Side-chain changes in a nanobody modelled against a Hyphomicrobiales PH domain-containing protein

The starting design was a 120-residue nanobody (VHH) that sat against the strands and loops of a PH domain-containing protein from Hyphomicrobiales, using its three complementarity-determining regions (CDRs) and part of its framework. All structures and changes in binding described here were computed, and none was measured.

Target sequence: MDSISRYHLSAHEAGLWNVIDTTTGGPAEVEVDGKFMLLYKLPREEAEGWSRTLNAGLGAHRPSRAKP

Starting design: EVQLAESGGGLVEPGGSLRLSCAASGRFSSIFLMGWGRQAPGKQRELVATINSDGRIRYVDSVKGRFTISRDNAKNTVYLQMNSLKPEDTAVYYCNANYETEDDTYYNSWGQGTQVTVSS

Structure prediction before any mutation:
């Protein structure tokens, strides 16, 4: 089975990075300490760590991001 | 908010080509990622191609070598050239934009979609 990784790194401006969720089209959301946060405009090393964790099926599950 | 207007879909034979266009309009300060997703019947919508504001491009493996994404930043328009089309490319294709407004609020918008049907 050829699966495409759900989460991928995408360069942002100024040396920052996003972790893109291919099912929503935008930055992934994760739960940290009971709050949801976007994986958006992160330092590269942090974005890489999240990408590895999420694609491995580990870490916090995220709901769909609600639009304002 | 940003409005996205897709065009270029249609019915085409296997091996044929289509070019999709999507123009962004409305209030935004920057559109840092544009792209195309597709949704086949009974499946979840997924991105197939993206392009950053600085021109960095990503494709999913199933379309590499056949699809080409490009962007005209002055017109806030993204294009998808689809060559060597296969029946499995049949889907509604949606334009996608990730943008910020001047108050630093992030938004993710999808267009209304344009049908691409590949059938003999």
């Amino acid at each position: 089975m050829d699966s495409i990784s759900r989460y991928h790194l995408s360069a942002h401006e100024a040396g920052l990075w996003n972790v893109i969720d291919t099912t929503t089209g935008g930055p992934a959301e994760v739960e940290v300490d009971g709050k949801f946060m976007l994986l958006y405009k992160l330092p590269r090393e942090e974005a890489e760590g999240w990408s590895r964790t999420l694609n491995a099926g580990l870490g916090a599950h995220r709901p769909s991001r609600a639009k304002p | 908010e940003v409005q996205l207007a897709e065009s270029g879909g249609g019915l085409v034979e296997p091996g044929g080509s289509l070019r999709l266009s999507c123009a962004a309009s409305g209030r935004f300060s920057s559109i840092f990622l544009m792209g195309w997703g597709r949704q086949a019947p009974g499946k979840q919508r997924e991105l197939v191609a993206t392009i950053n504001s600085d021109g960095r491009i990503r494709y999913v493996d199933s379309v590499k070598g056949r699809f080409t994404i490009s962007r005209d930043n002055a017109k806030n328009t993204v294009y998808l050239q689809m060559n060597s089309l296969k029946p499995e490319d049949t889907a509604v294709y949606y334009c996608n934009a990730n943008y910020e407004t001047e108050d630093d609020t992030y938004y993710n918008s999808w267009g209304q979609g344009t049908q691409v049907t590949v059938s003999s």

Residues are numbered sequentially along each chain, without an antibody numbering scheme. CDR1 lay against target His12, Ile20 and Tyr40, and CDR2 against His8 and Ala11. CDR3 reached target Leu38, Tyr40 and Lys41 and shared the Thr22–Pro27 loop with framework residues Leu47 and Trp110. Each round changed the binder and was compared with the baseline, the best design up to then.

In round 1, with Ser53→Gly and Asn108→Asp, predicted affinity fell. Ser53 in CDR2 had only grazed target Glu13, while Asn108 in CDR3 had hydrogen-bonded to the Thr24 backbone. Aspartate lacks asparagine's hydrogen-donating amide, but the variant could not be placed reliably, and neither change could be singled out.

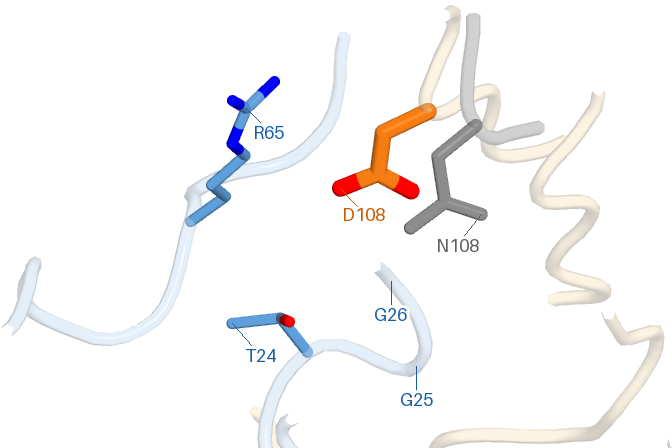
Asn108→Asp near target Thr24, Gly25 and Gly26, with the old side chain gray, the new one orange and target residues blue. Each close-up shows one of several predicted models, with close polar atoms joined by dashes; only those that persist from model to model count as bonds in the text.

According to the structural model, round 2's CDR3 changes, Asn96→Asp, Tyr106→Phe and Asn108→Asp, decreased binding. Asn96 had brushed target Gly25, and Tyr106 had rested on Pro27, Leu38 and Tyr40. Phenylalanine kept the ring, so placing two carboxylates near the target loop's backbone was a plausible cause, though no dependable complex emerged to show it.

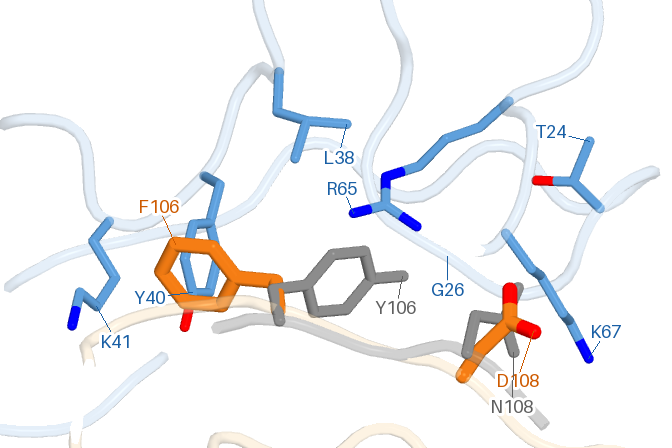
Tyr106→Phe and Asn108→Asp laid onto the earlier design's pose, near target Thr24, Leu38 and Tyr40.

When introduced alone in round 3, Asn98→Asp impaired predicted binding. This CDR3 asparagine had hydrogen-bonded to the backbone of target Gly25, and without it the binder's position became uncertain. Since the two side chains are nearly the same shape, the site probably needed a hydrogen donor or tolerated charge poorly.

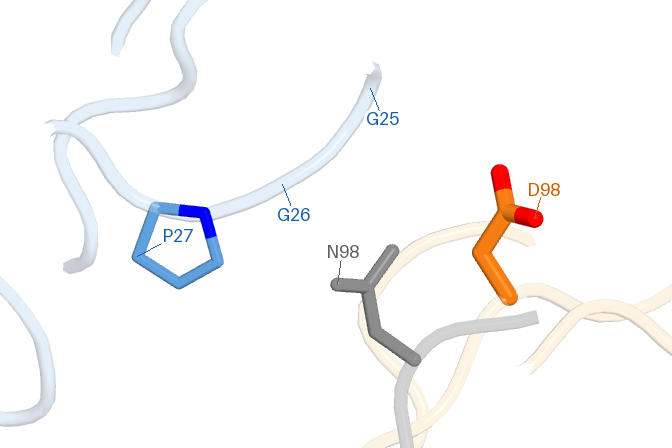
Asn98→Asp beside target Gly25, Gly26 and Pro27.

Computed affinity following Ser53→Ala, Glu100→Leu and Tyr107→Leu in round 4 was lower. Glu100 in CDR3 had leaned on and hydrogen-bonded to target Tyr40 and formed a salt bridge with Lys41. Leucine can make neither polar bond. Ser53 and Tyr107 had contributed little direct contact, making Glu100 the likelier source of the loss, but the variant's pose was unresolved.

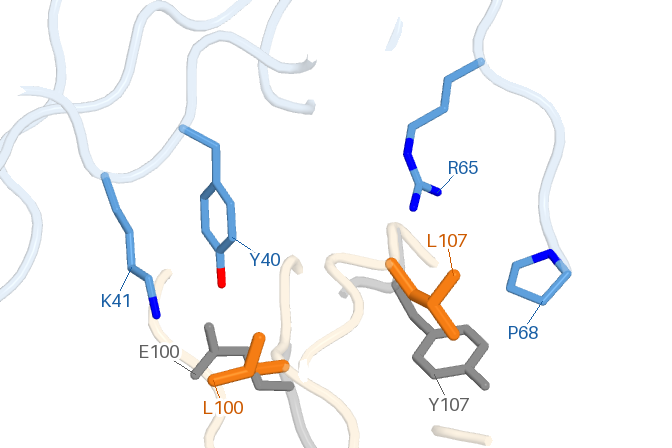
Glu100→Leu and Tyr107→Leu laid onto the earlier design's pose, near target Tyr40 and Lys41.

The Glu100→Asp mutant of round 5 was expected to bind about as well as the baseline. The shorter acid kept the hydrogen bond to target Tyr40 and added one to His12. It gave up the packing on Tyr40 and the salt bridge to Lys41, which binder Asp104 took over. The exchange appeared roughly even, and the change was not kept.

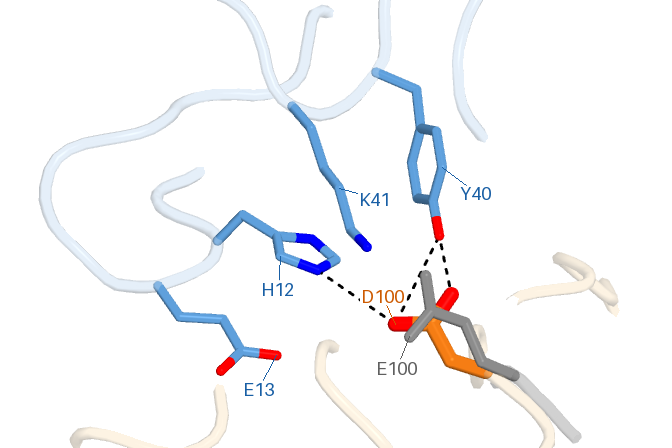
Glu100→Asp among target His12, Tyr40 and Lys41.

With Asn108→Phe in round 6, modelled affinity dropped. The ring could not reproduce asparagine's hydrogen bond to the backbone of target Thr24, and in this background no settled pose showed any packing to compensate.

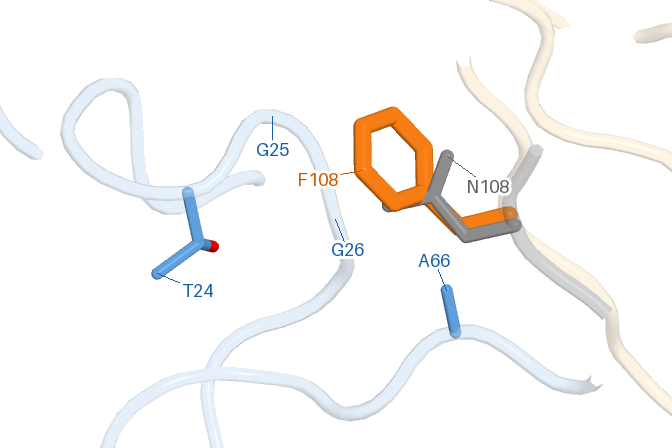
Asn108→Phe beside target Thr24, Gly25, Gly26 and Ala66.

The model indicated that Phe32→Glu and Arg56→Lys, in round 7, decreased binding. Phe32 in CDR1 had nestled against target His12 and Tyr40, and Arg56 in CDR2 against Ala11. Trading an aromatic ring for a charge between two target rings seemed more disruptive than exchanging basic residues, although the variant was too poorly placed to confirm this.

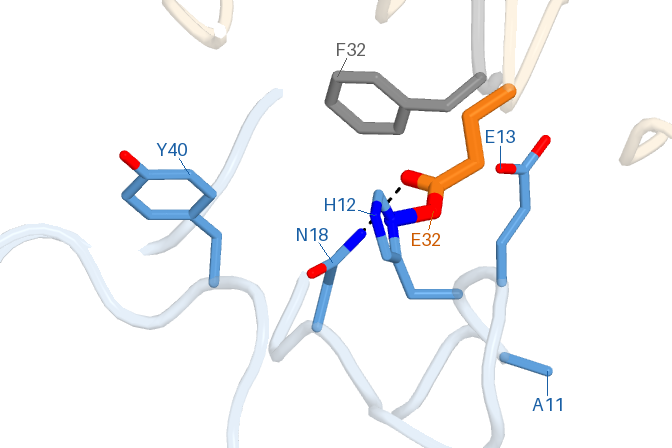
Phe32→Glu near target His12, Asn18 and Tyr40.

Introduced together in round 8, Asn108→Asp and Ser109→Ile weakened predicted binding and left the pose in doubt. Ser109 in CDR3 had made no lasting contact, whereas Asn108 had bonded to target Thr24. Every variant carrying Asp108 had now lost ground, suggesting that an acid suited this loop poorly, although it was never tested alone.

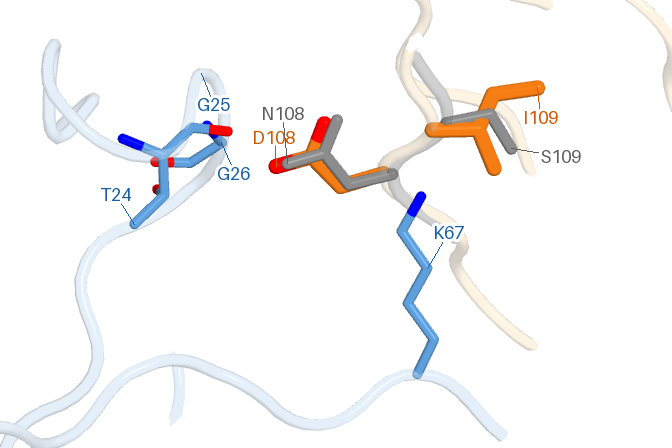
Asn108→Asp and Ser109→Ile laid onto the earlier design's pose, near target Thr24, Gly25 and Gly26.

Predicted affinity after Asn52→His in round 9 turned out lower. Asn52 in CDR2 had hydrogen-bonded to the backbone of target Ala11. The histidine variant found no convincing placement, perhaps because its ring was too bulky so close to the target strand.

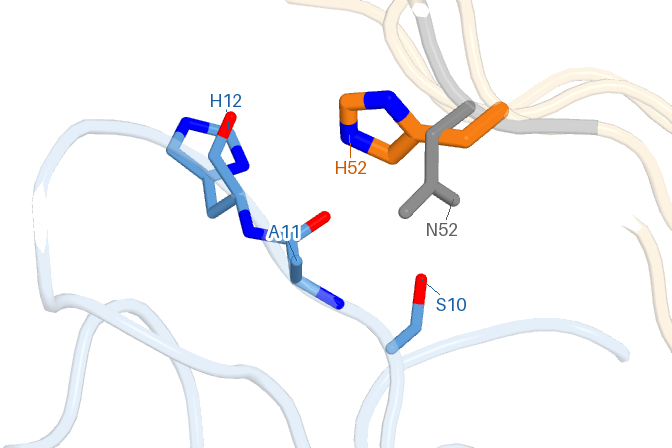
Asn52→His beside target Ser10, Ala11 and His12.

Round 10's Phe32→His, Arg58→Tyr and Glu100→Phe mutant was expected to bind less avidly than the baseline. It altered the ring lying on target His12 and Tyr40, the CDR2 arginine hydrogen-bonded to His8, and the acid engaging Tyr40 and Lys41. With no trustworthy structure, the loss could not be apportioned. The starting design remained the baseline.

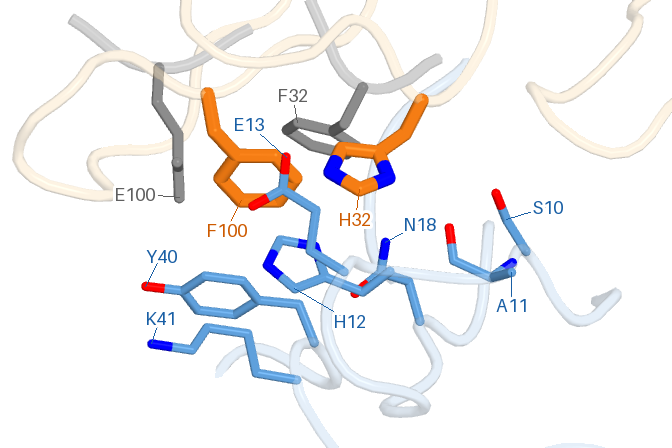
Phe32→His and Glu100→Phe near target His12, Tyr40 and Lys41.

In round 11, with Asn52→Asp, Tyr106→Pro and Asn108→Phe, predicted affinity rose. Asp52, similar in size to asparagine, kept the bond to the target Ala11 backbone and added packing on Ser10 and Ala11. Pro106 retained only Tyr40 of the tyrosine's partners, while Phe108 replaced a hydrogen bond with packing along Thr24, Gly25 and Gly26, where glycines leave the backbone accessible to a flat ring. Elsewhere, binder Asp54 met Ala11, Asn96 bonded to the Gly25 backbone and Asp104 paired with Lys41, while Glu100 stopped packing on Tyr40. Because Phe108 alone had been unfavorable, its value evidently depended on context; the smaller Pro106 may have let CDR3 settle differently. All three changes entered the baseline.

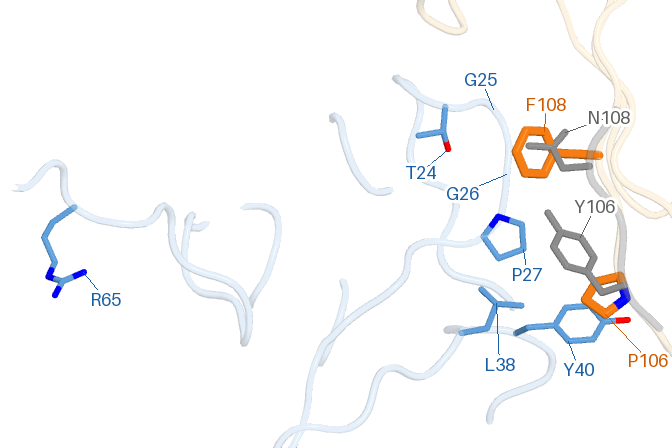
Asn108→Phe and Tyr106→Pro near target Thr24, Gly25, Gly26 and Tyr40.

According to the model, Arg58→Ser and Tyr107→Gly increased binding in round 12. Arg58 had rested on target His8, which serine only skimmed, and neither residue at position 107 held a steady contact. Binder Leu47 also lost its packing on Gly25, and Asp104 its salt bridge. The contacts did not explain the gain, but both changes were carried forward.

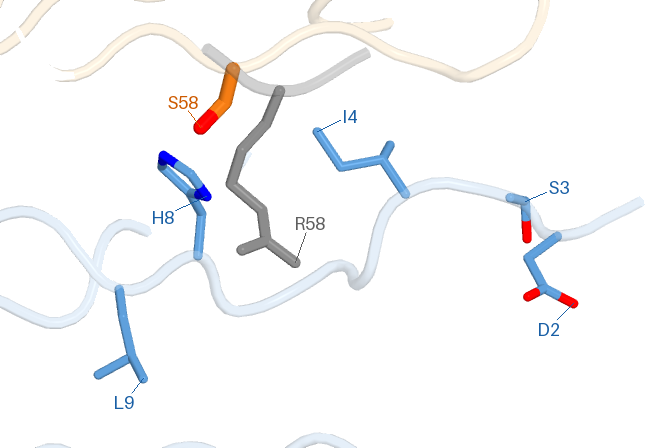
Arg58→Ser near target Asp2, Ile4 and His8.

When introduced in round 13, Ser53→Glu and Pro106→Ala impaired computed binding. In this baseline Ser53 had hydrogen-bonded to the backbone of target His12, a residue that glutamate hardly reached. Neighboring Asp52 lost both its bond to Ala11 and its packing there. Ala106 still touched Tyr40, as proline had, so the damage seemed to lie in CDR2, possibly from a long acid crowding Asp52.

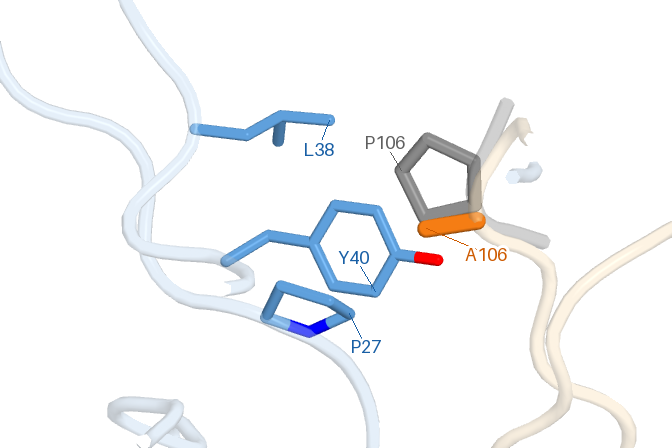
Pro106→Ala near target Pro27, Leu38 and Tyr40.

Modelled affinity following Ser53→Gly in round 14 was higher. Serine's bond to target His12 gave way to a backbone-to-backbone hydrogen bond with Ala11. Binder Asp52 gained packing on Ser10, and Ser58 replaced Thr50 as the hydrogen-bond partner of His8. Glycine's flexibility probably let CDR2 fit the strand more closely. The change was retained, and its benefit here suggested that round 1's loss had come from Asp108 or the different background.

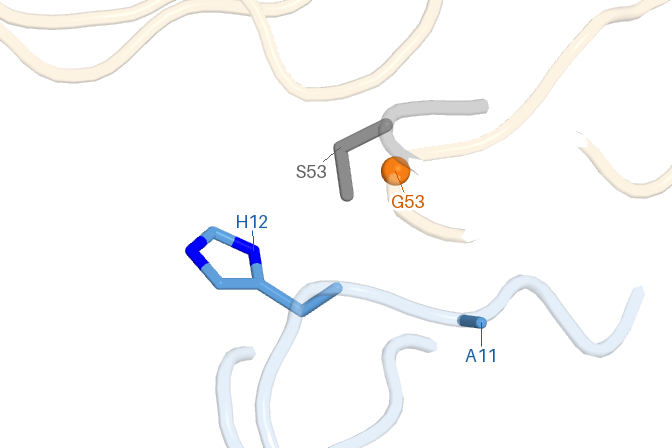
Ser53→Gly beside target Ala11 and His12.

The Thr50→His and Asn98→Met mutant of round 15 was predicted to bind far less avidly than the baseline, and its placement was unreliable. Thr50 in CDR2 had lightly touched target Ile4 and His8, where histidine may have been too large. Methionine could not replace Asn98's bond to the Gly25 backbone, echoing round 3, although either change could have contributed.

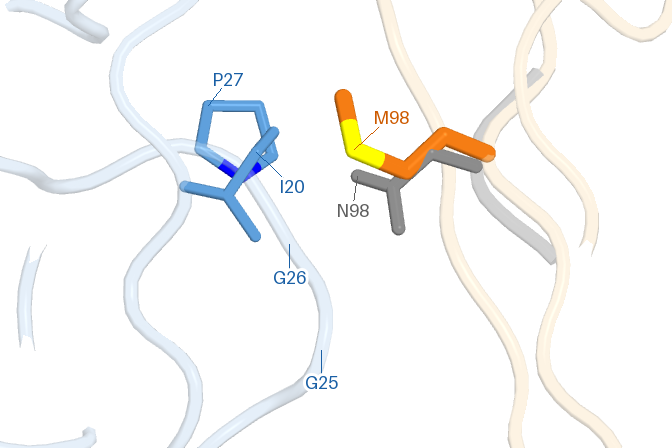
Asn98→Met near target Ile20, Gly25 and Pro27.

With Gly55→Asp, Glu100→Asp and Asp103→Glu in round 16, predicted affinity rose. Positions 55 in CDR2 and 103 in CDR3 had no stable target contact before or after. Asp100 hydrogen-bonded to target His12 as well as Tyr40, surrendering glutamate's packing on both and its salt bridge to Lys41, while binder Phe108 gained contact with Ala66. Glu100→Asp had been neutral on its own earlier, so no single change could be credited. All three were kept.

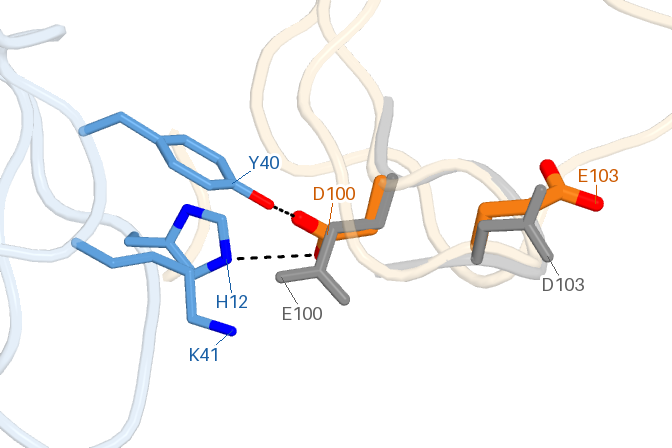
Glu100→Asp and Asp103→Glu near target His12, Tyr40 and Lys41.

The round 16 design was the best overall, with a confidently modelled interface and far stronger predicted binding than the start. It carried Asp52, Gly53, Asp55, Ser58, Asp100, Glu103, Pro106, Gly107 and Phe108.

Final design: EVQLAESGGGLVEPGGSLRLSCAASGRFSSIFLMGWGRQAPGKQRELVATIDGDDRISYVDSVKGRFTISRDNAKNTVYLQMNSLKPEDTAVYYCNANYDTEEDTPGFSWGQGTQVTVSS

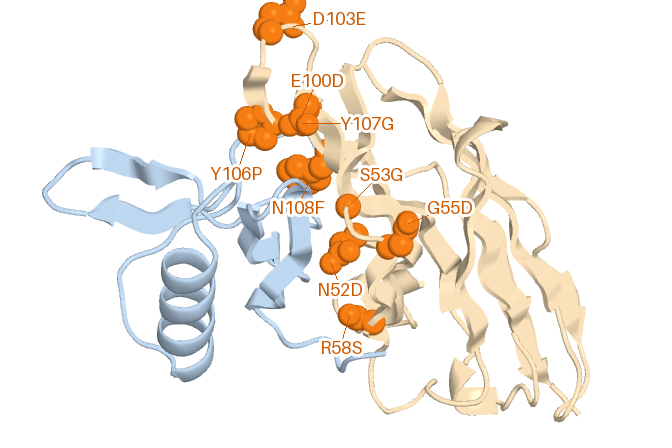
The whole final complex, with the target pale blue, the binder pale orange and side chains that differ from the start as orange spheres.

The predictions favored a binder that gripped exposed target backbone. Along the Thr22–Gly26 loop, this meant backbone pairing by binder Leu47, hydrogen bonds from the amides of Asn96 and Asn98, and the rings of Trp110 and Phe108, the latter favored only in combination with Asp52 and Pro106. At target Ala11, it meant compact Asp52 and flexible Gly53. Around target His12 and Tyr40, the preferred set was an aromatic at binder position 32, an acid at 100 and a small packing residue at 106; a salt bridge to Lys41 was dispensable. A small polar Ser58 served target His8, while binder residues 57–61 and Lys64 lined the target's Met1–Ile4 end, an arrangement not traced to any one change.

The predictions argued most directly against aspartate at binder position 98 and histidine at 52. On the weaker evidence of combined changes, they also disfavored aspartate at 108, methionine at 98, histidine at 50, glutamate at 53, hydrophobic residues at 100 and replacement of Phe32.